Scientist: What surface does this nanobody cover on ribosomal silencing factor RsfS from Aquificota?

The target sequence is: METLEILKKIVEKAEEKKGEDIVALEIGKVSPIADYMIILSGSVPVHTRAICDNIIAGLKEYGVIPQHLEGYNEGRWIAIDYGDIMVNIFLPEIRDYYKLEWLWSDAPRVELDYKAAES

The starting nanobody is: QVQLVESGGGVVQPGRSLRLSCAASGFTSGKSFMGWYRQAPGKQRELVASISEQTGATNYADSVKGRFTISRDNSKNTMYLQMNSLKPEDTAVYYCAKLVFSRGWLPDEYWGQGTQVTVSS

In silico complex, binder last:
Amino acid sequence: METLEILKKIVEKAEEKKGEDIVALEIGKVSPIADYMIILSGSVPVHTRAICDNIIAGLKEYGVIPQHLEGYNEGRWIAIDYGDIMVNIFLPEIRDYYKLEWLWSDAPRVELDYKAAES
Amino acid sequence: QVQLVESGGGVVQPGRSLRLSCAASGFTSGKSFMGWYRQAPGKQRELVASISEQTGATNYADSVKGRFTISRDNSKNTMYLQMNSLKPEDTAVYYCAKLVFSRGWLPDEYWGQGTQVTVSS
């Protein structure tokens, strides 16, 4: 499964669980830590965990397993490491505090409102 | 061994300017961001300006955009915040911060001790 196909699946699974304000950044242009970073919000810790669960379950179907999962129990900032893709699920106030989009503002945005069914 | 040291704070009248400096030591350059946070009494600490050490890209909070300018002198490993047209609401302790993404997930955060800026007539 190509990295962009995995990214689109992650966004799909996040949207299924009403993930909010989903942003994807091509951080590989400016950092060796990953090729892409996905940033999104859930309203409360049970919501952030539900989004996380749906992403992990959905990708497991394709044999894509996270290398690391952090922050799940607290549900304030959940980080899912897929190697080439970093997924970040925040409570809104935690997202505003760190402003990851600012820190990576020089990374190109991936178009998420584009029809993903087309390659 | 890792240190950030702020300087340049003080008491000024509204409409005046201050320039804050943040000298960094014990760091390697590269995959990190530097920024200025501020915390007014009874308020949460907020990020007001940032600069990418990789590209020099800058970002500003709306409350300071057009008045504050962040810059960096790589030869001195020093970050600056030029604060023009200061207002009483800019009164806060200003903190220099460096966020290092060595593993790419949660940043290692390094903070200075803070420097007081007071804008009052």
């Amino acid at each position: 499964m190509e990295t962009l196909e995995i990214l689109k699946k992650i966004v799909e699974k996040a949207e299924e669980k009403k993930g909010e304000d989903i942003v994807a950044l091509e951080i590989g242009k400016v950092s060796p830590i990953a090729d892409y970073m996905i940033i999104l919000s859930g309203s409360v810790p049970v919501h952030t965990r539900a989004i996380c669960d749906n992403i992990i379950a959905g990708l497991k179907e394709y044999g894509v397993i996270p290398q690391h999962l952090e922050g799940y129990n607290e549900g304030r900032w959940i980080a899912i490491d897929y190697g080439d893709i970093m997924v970040n699920i925040f409570l809104p106030e935690i997202r505003d505090y760190y402003k990851l989009e600012w820190l990576w503002s020089d990374a190109p945005r991936v178009e998420l409102d584009y029809k993903a069914a087309e390659s | 061994q890792v240190q950030l040291v702020e300087s340049g704070g003080g008491v000024v009248q509204p409409g005046r300017s201050l320039r804050l400096s943040c000298a960094a030591s014990g760091f390697t350059s590269g995959k990190s961001f530097m920024g200025w946070y501020r915390q007014a009494p009874g308020k949460q600490r907020e990020l007001v300006a940032s600069i990418s050490e990789q590209t020099g890209a800058t970002n500003y909070a709306d409350s300071v955009k057009g008045r504050f300018t962040i810059s960096r002198d790589n030869s001195k490993n020093t970050m600056y915040l030029q604060m023009n047209s200061l207002k009483p609401e800019d009164t806060a302790v200003y903190y220099c911060a460096k966020l290092v993404f060595s593993r790419g997930w949660l940043p290692d955060e390094y903070w200075g001790q803070g420097t007081q800026v007071t804008v009052s007539s």

Colleague: A patch of helices, strands and loops, where aromatic and aliphatic side chains lie among polar and charged ones. Every structure and outcome here is predicted, and none is measured. Numbering runs sequentially along each chain, without an antibody scheme.

Scientist: The first trial is F101->N, in the binder's CDR3. Does it outperform the starting design?

Colleague: The start has no reliable pose, so F101's partners are unknown. The variant is predicted to underperform. It trades an aromatic ring for a small amide and also lacks a reliable pose, so contacts cannot explain the loss.

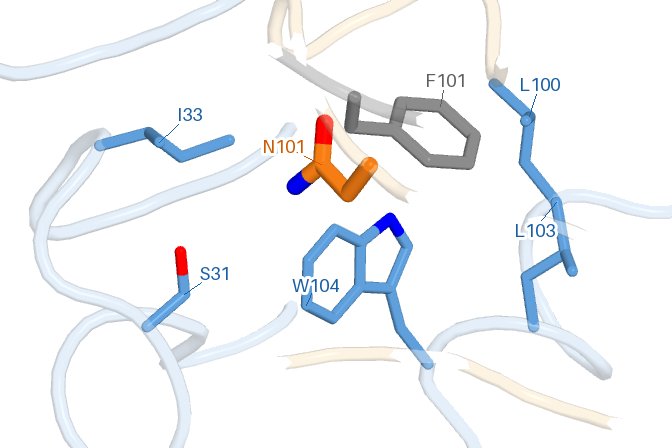
F101->N, with the old side chain gray, the new one orange, and target residues including L100 and W104 blue. The close-ups each come from a single predicted structure, whose polar contacts are dashed; only those that persist from model to model count as bonds in the text.

Scientist: Is L99->G, also in CDR3, expected to increase affinity?

Colleague: No, a decrease is expected. The placement remains uncertain, but glycine removes the side chain and may make the loop too flexible.

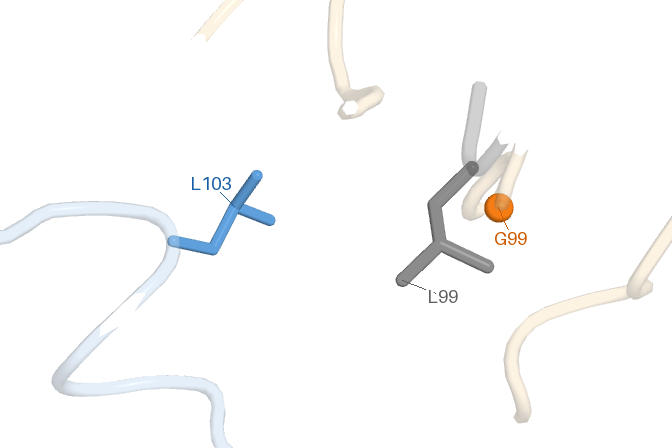
L99->G, with target L103.

Scientist: What does L99->A do to affinity?

Colleague: It reduces predicted affinity. Alanine lacks glycine's flexibility, so lost bulk may be the common cause, though no dependable contacts support that.

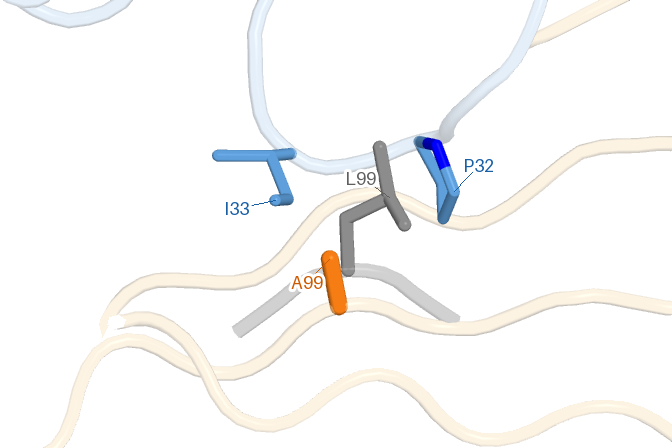
L99->A, with the old binder laid onto the new pose and target P32 and I33.

Scientist: Does F33->D, in the binder's CDR1, outperform the start?

Colleague: No, it is predicted to underperform. A short acid replaces a broad hydrophobic ring, but without a settled pose the cause stays open.

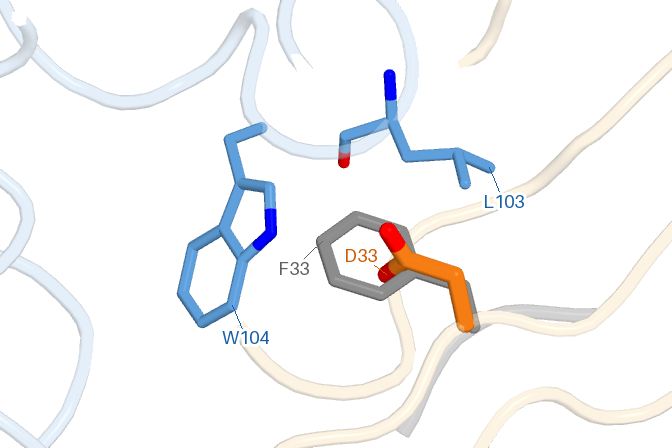
F33->D, with target L103 and W104.

Scientist: Back in CDR3, is L99->N expected to increase affinity?

Colleague: No real change is expected, and leucine stays. The pose is still unclear. Asparagine is polar but nearer leucine's size than glycine or alanine, which suggests bulk matters more here than hydrophobicity.

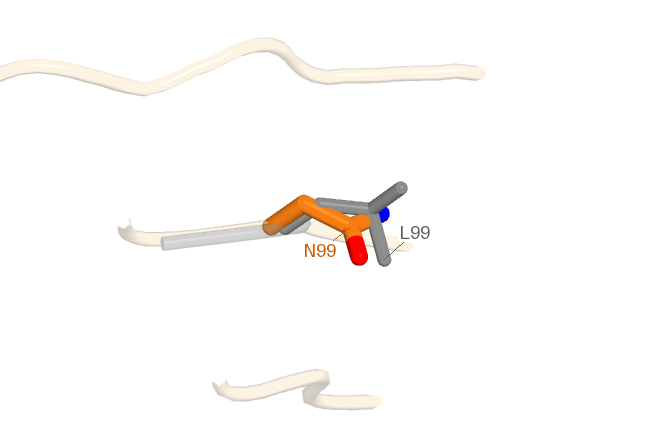
L99->N, with the old binder laid onto the new pose and no target residue near enough to draw.

Scientist: What does N59->W, in CDR2, do to affinity?

Colleague: It lowers modelled affinity. The large indole might be hard to accommodate, although the placement is too doubtful to identify a clash.

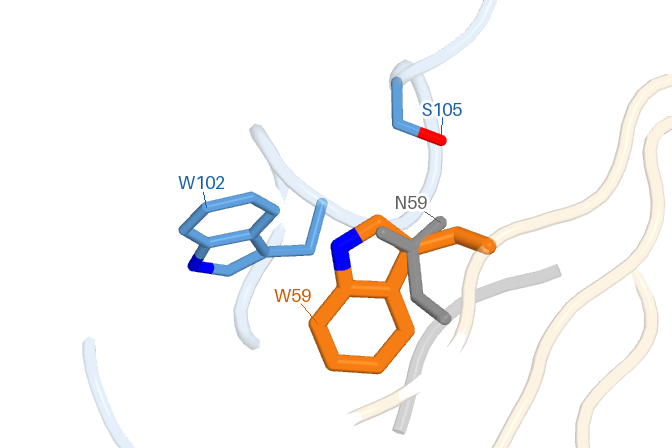
N59->W, with target W102 and S105.

Scientist: Does F33->R in CDR1 outperform the start?

Colleague: No, it is predicted to bind less well, again without a trustworthy pose. Both charges fare worse than phenylalanine, so this position may prefer a nonpolar side chain.

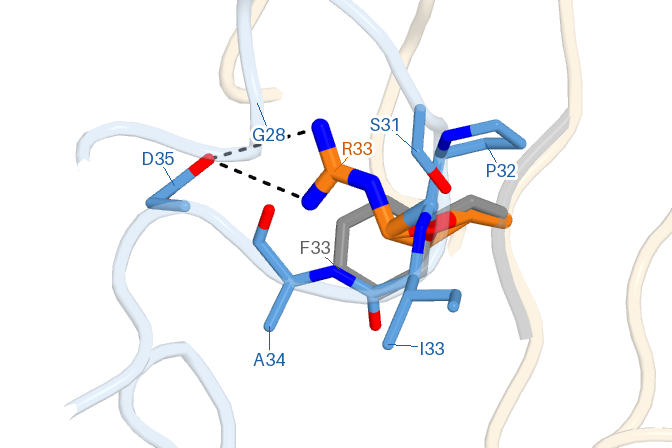
F33->R, with the old binder laid onto the new pose and target residues including S31, P32 and I33.

Scientist: Is L106->I, in CDR3, expected to increase affinity?

Colleague: No, it is expected to stay about level. The contacts are unresolved, but moving the branch point preserves size and hydrophobicity, which may be why.

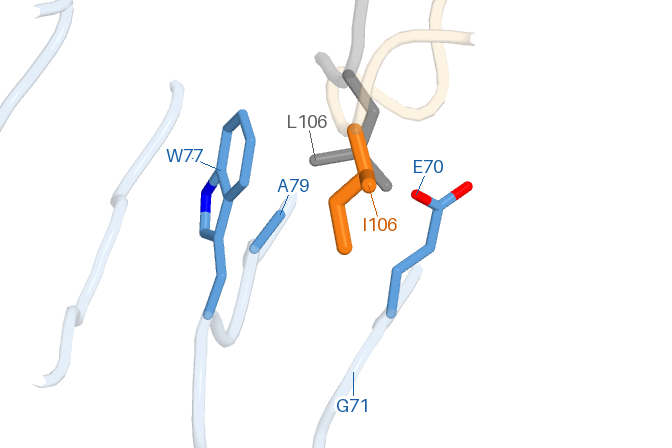
L106->I, with target E70, G71, W77 and A79.

Scientist: What does N59->M in CDR2 do to affinity?

Colleague: It leaves predicted affinity about the same and the pose uncertain. A flexible methionine may fit where a rigid, bulky tryptophan does not.

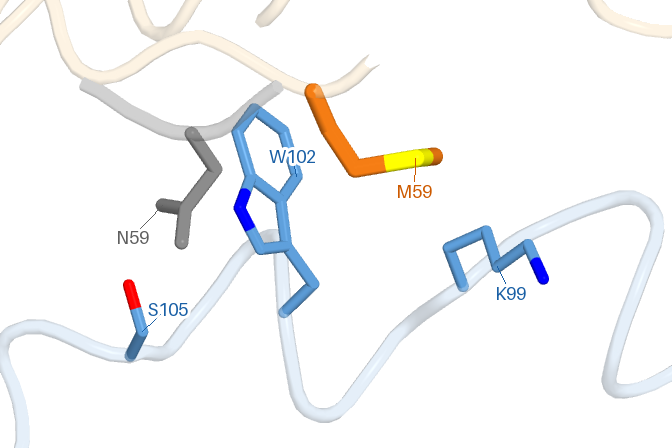
N59->M, with target K99, W102 and S105.

Scientist: Does E109->I, in CDR3, outperform the start?

Colleague: No, they are predicted to perform alike. Neither has a firm placement, but the acid seems dispensable in this background. The start is still the best design so far.

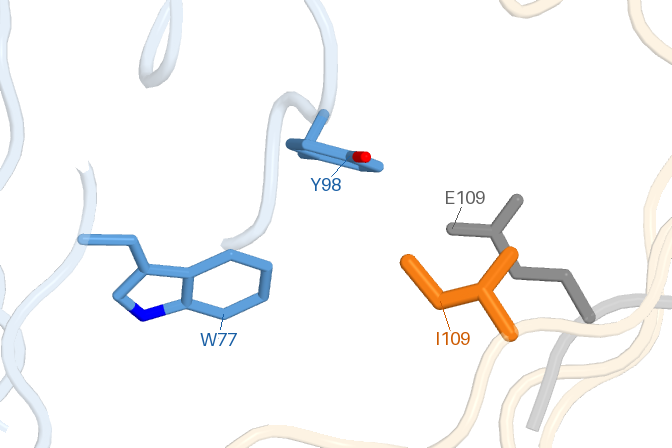
E109->I, with target W77 and Y98.

Scientist: Is A57->F, in CDR2, expected to increase affinity?

Colleague: The alanine has no contacts that can be assigned reliably. A large increase is expected, and the edit is carried forward. The binder now has a credible pose, with F57 lying against target S105 and D106. The ring probably offers that loop a packing surface that a methyl group cannot.

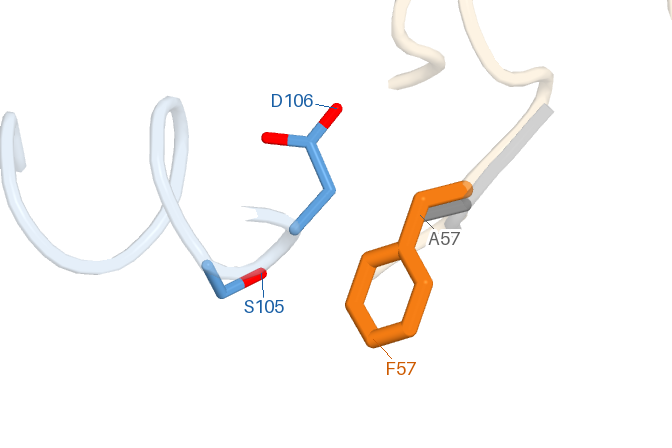
A57->F, with target S105 and D106.

Scientist: With that ring against target S105 and D106, what does F57->S do to affinity?

Colleague: It reduces predicted affinity, so phenylalanine stays. Serine only grazes those residues. Elsewhere the binder gains contacts with target Y97 and L103, but its K31 loses target S31 and D106, and its F33 loses target W104. Alanine and serine both trail phenylalanine, suggesting that this position needs bulk.

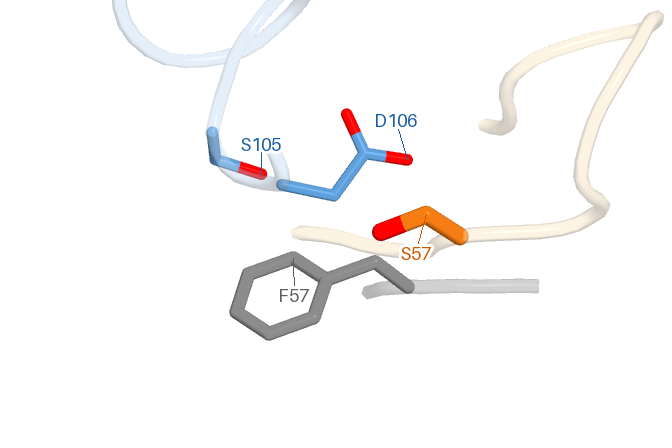
F57->S, with target S105 and D106.

Scientist: Binder L106 in CDR3 rests against target E70 and W77. Does L106->V outperform the best design so far?

Colleague: No, it is predicted to underperform. Valine keeps W77 but loses E70, and binder T55 stops packing against target D106. Since isoleucine is tolerated in the starting design, the likelier problem is valine's smaller size rather than its branching.

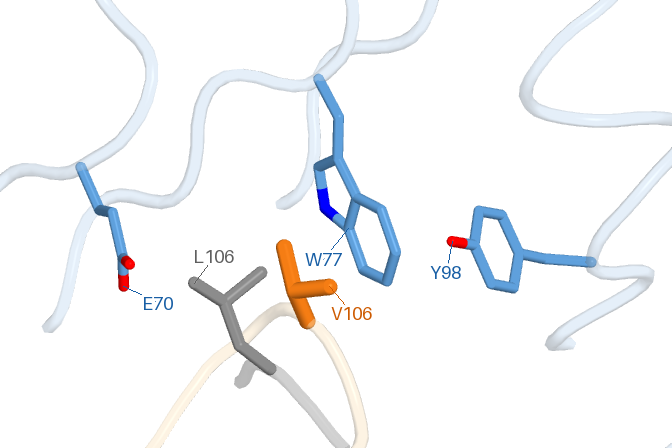
L106->V, with target E70, W77 and Y98.

Scientist: Binder F101 in CDR3 sits against target L100 and W104. Is F101->R expected to increase affinity?

Colleague: No, a large decrease is expected, and the binder can no longer be placed with confidence. A charge probably suits this hydrophobic patch poorly. Asparagine also loses ground here, consistent with a need for nonpolar packing.

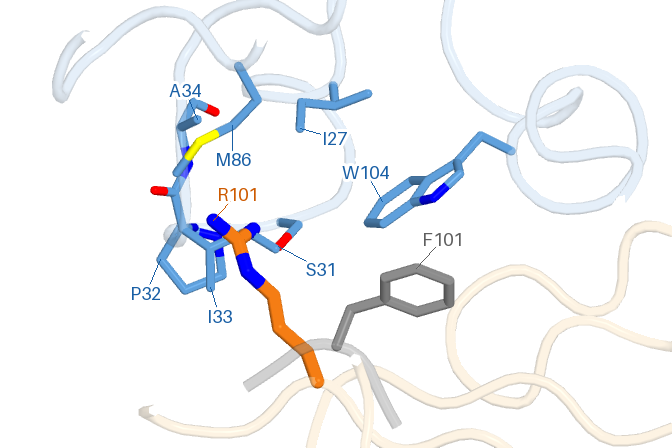
F101->R, with the variant laid onto the earlier design's pose and target residues including I33, M86 and W104.

Scientist: Binder K31 in CDR1 touches target S31 and W104 and forms a salt bridge with D106. What does K31->Y do to affinity?

Colleague: It raises predicted affinity and is kept alongside F57. Tyrosine retains target S31 and W104, adds V30 and gives up the salt bridge. Binder R45, L47 and F101 gain packing against target Y97, L103 and M37, respectively, while binder T55 loses target D106 and binder W105 loses target M86. The broader packing may outweigh the lost polar bonds.

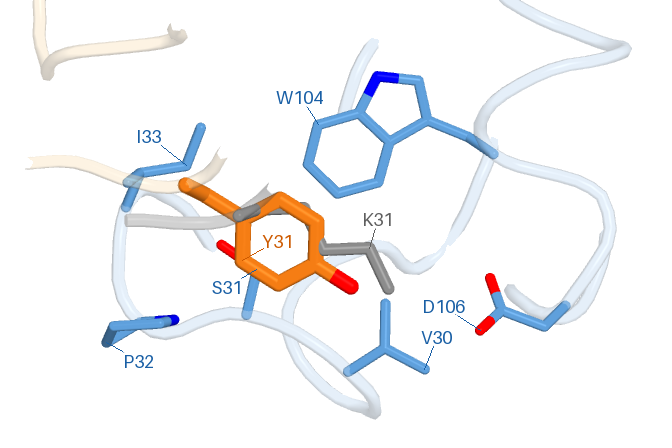
K31->Y, with target residues including V30, S31, W104 and D106.

Scientist: Binder F33 in CDR1 lies against target L103 and W104. Does F33->W outperform the best design so far?

Colleague: No, it is predicted to underperform. Tryptophan keeps both partners and adds a hydrogen bond to the L103 backbone, and the binder gains contacts with target D81 and D106. However, binder L47 loses target L103, and binder F101 loses target I33 and M37. The larger ring may disturb neighbouring packing, so size seems to matter here as well as charge.

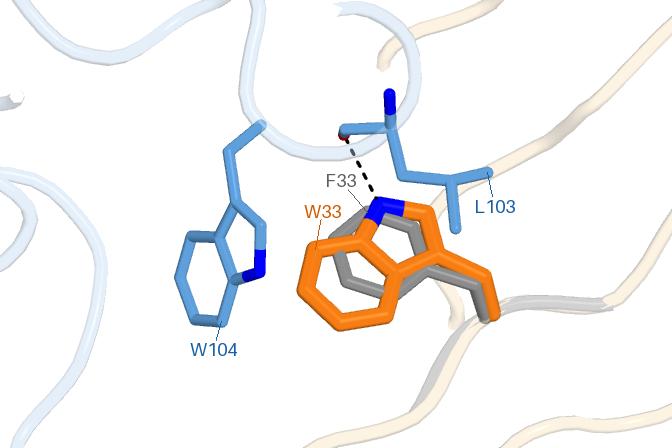
F33->W, with target L103 and W104.

Scientist: Binder W105 in CDR3 leans on target H68. Is W105->R expected to increase affinity?

Colleague: Yes, an increase is expected, and the edit joins Y31 and F57. Arginine exchanges the H68 contact for a salt bridge with target E70. That charge pairing plausibly outweighs the packing lost elsewhere, between binder L47, F101 and L106 and target L103, I33 and A79, respectively.

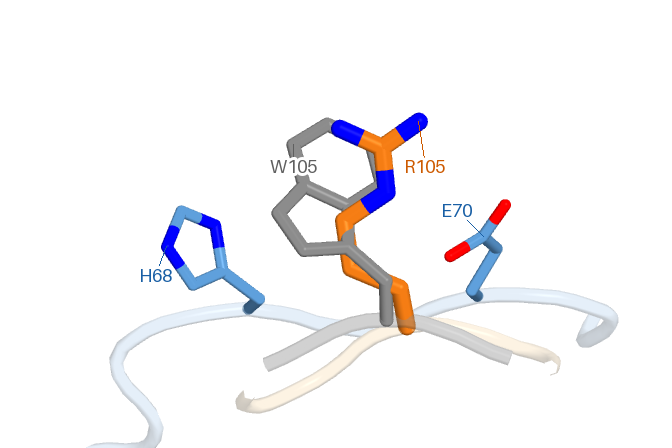
W105->R, with target H68 and E70.

Scientist: Binder S102 in CDR3 just brushes target M86. What does S102->Y do to affinity?

Colleague: It leaves predicted affinity about the same, so serine stays. Tyrosine makes only glancing contact with target I33 and M86, so the added ring probably buries little surface.

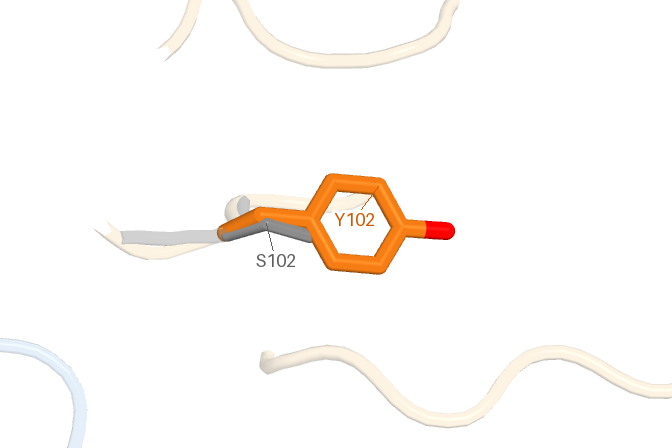
S102->Y, with no target residue near enough to draw.

Scientist: Which design is best overall?

Colleague: The one carrying K31->Y, A57->F and W105->R. It is predicted to bind far better than the start, with moderate confidence in its modelled interface.

Its sequence is: QVQLVESGGGVVQPGRSLRLSCAASGFTSGYSFMGWYRQAPGKQRELVASISEQTGFTNYADSVKGRFTISRDNSKNTMYLQMNSLKPEDTAVYYCAKLVFSRGRLPDEYWGQGTQVTVSS

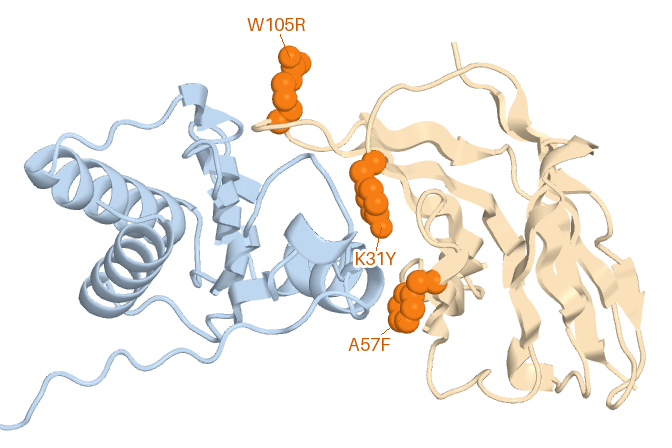
The whole final complex, with the target pale blue, the binder pale orange and the side chains that differ from the start as orange spheres.

Scientist: What does this target want from a binder?

Colleague: The predictions favor aromatic packing around target W104 and the loop that follows it. Binder Y31, F33 and F101 all meet W104, with Y31 also covering target V30 and S31, F33 reaching L103, and F101 reaching L100. Binder F57, the source of the largest predicted gain, covers target S105 and D106. Near target E70, the favored arrangement is a positive side chain at binder position 105 and a leucine-sized one at 106, which also meets target W77 and hydrogen bonds to E70 through its backbone.

The target's other aromatics support the rest of the modelled interface. Target W102 meets binder L47, S50 and N59, target Y98 meets binder L99 and E109, and target Y97 meets the binder's framework residues R45 and W111. Of these binder positions, only 59, 99 and 109 are varied, and each tolerates a substitution in the starting design.

The predictions argue against shrinking binder positions 57, 99 or 106, putting charge at 33, making 101 polar or charged, or placing tryptophan at 33 or 59. They favor side chains sized to fit, with rings on the hydrophobic patch and a positive charge beside target E70.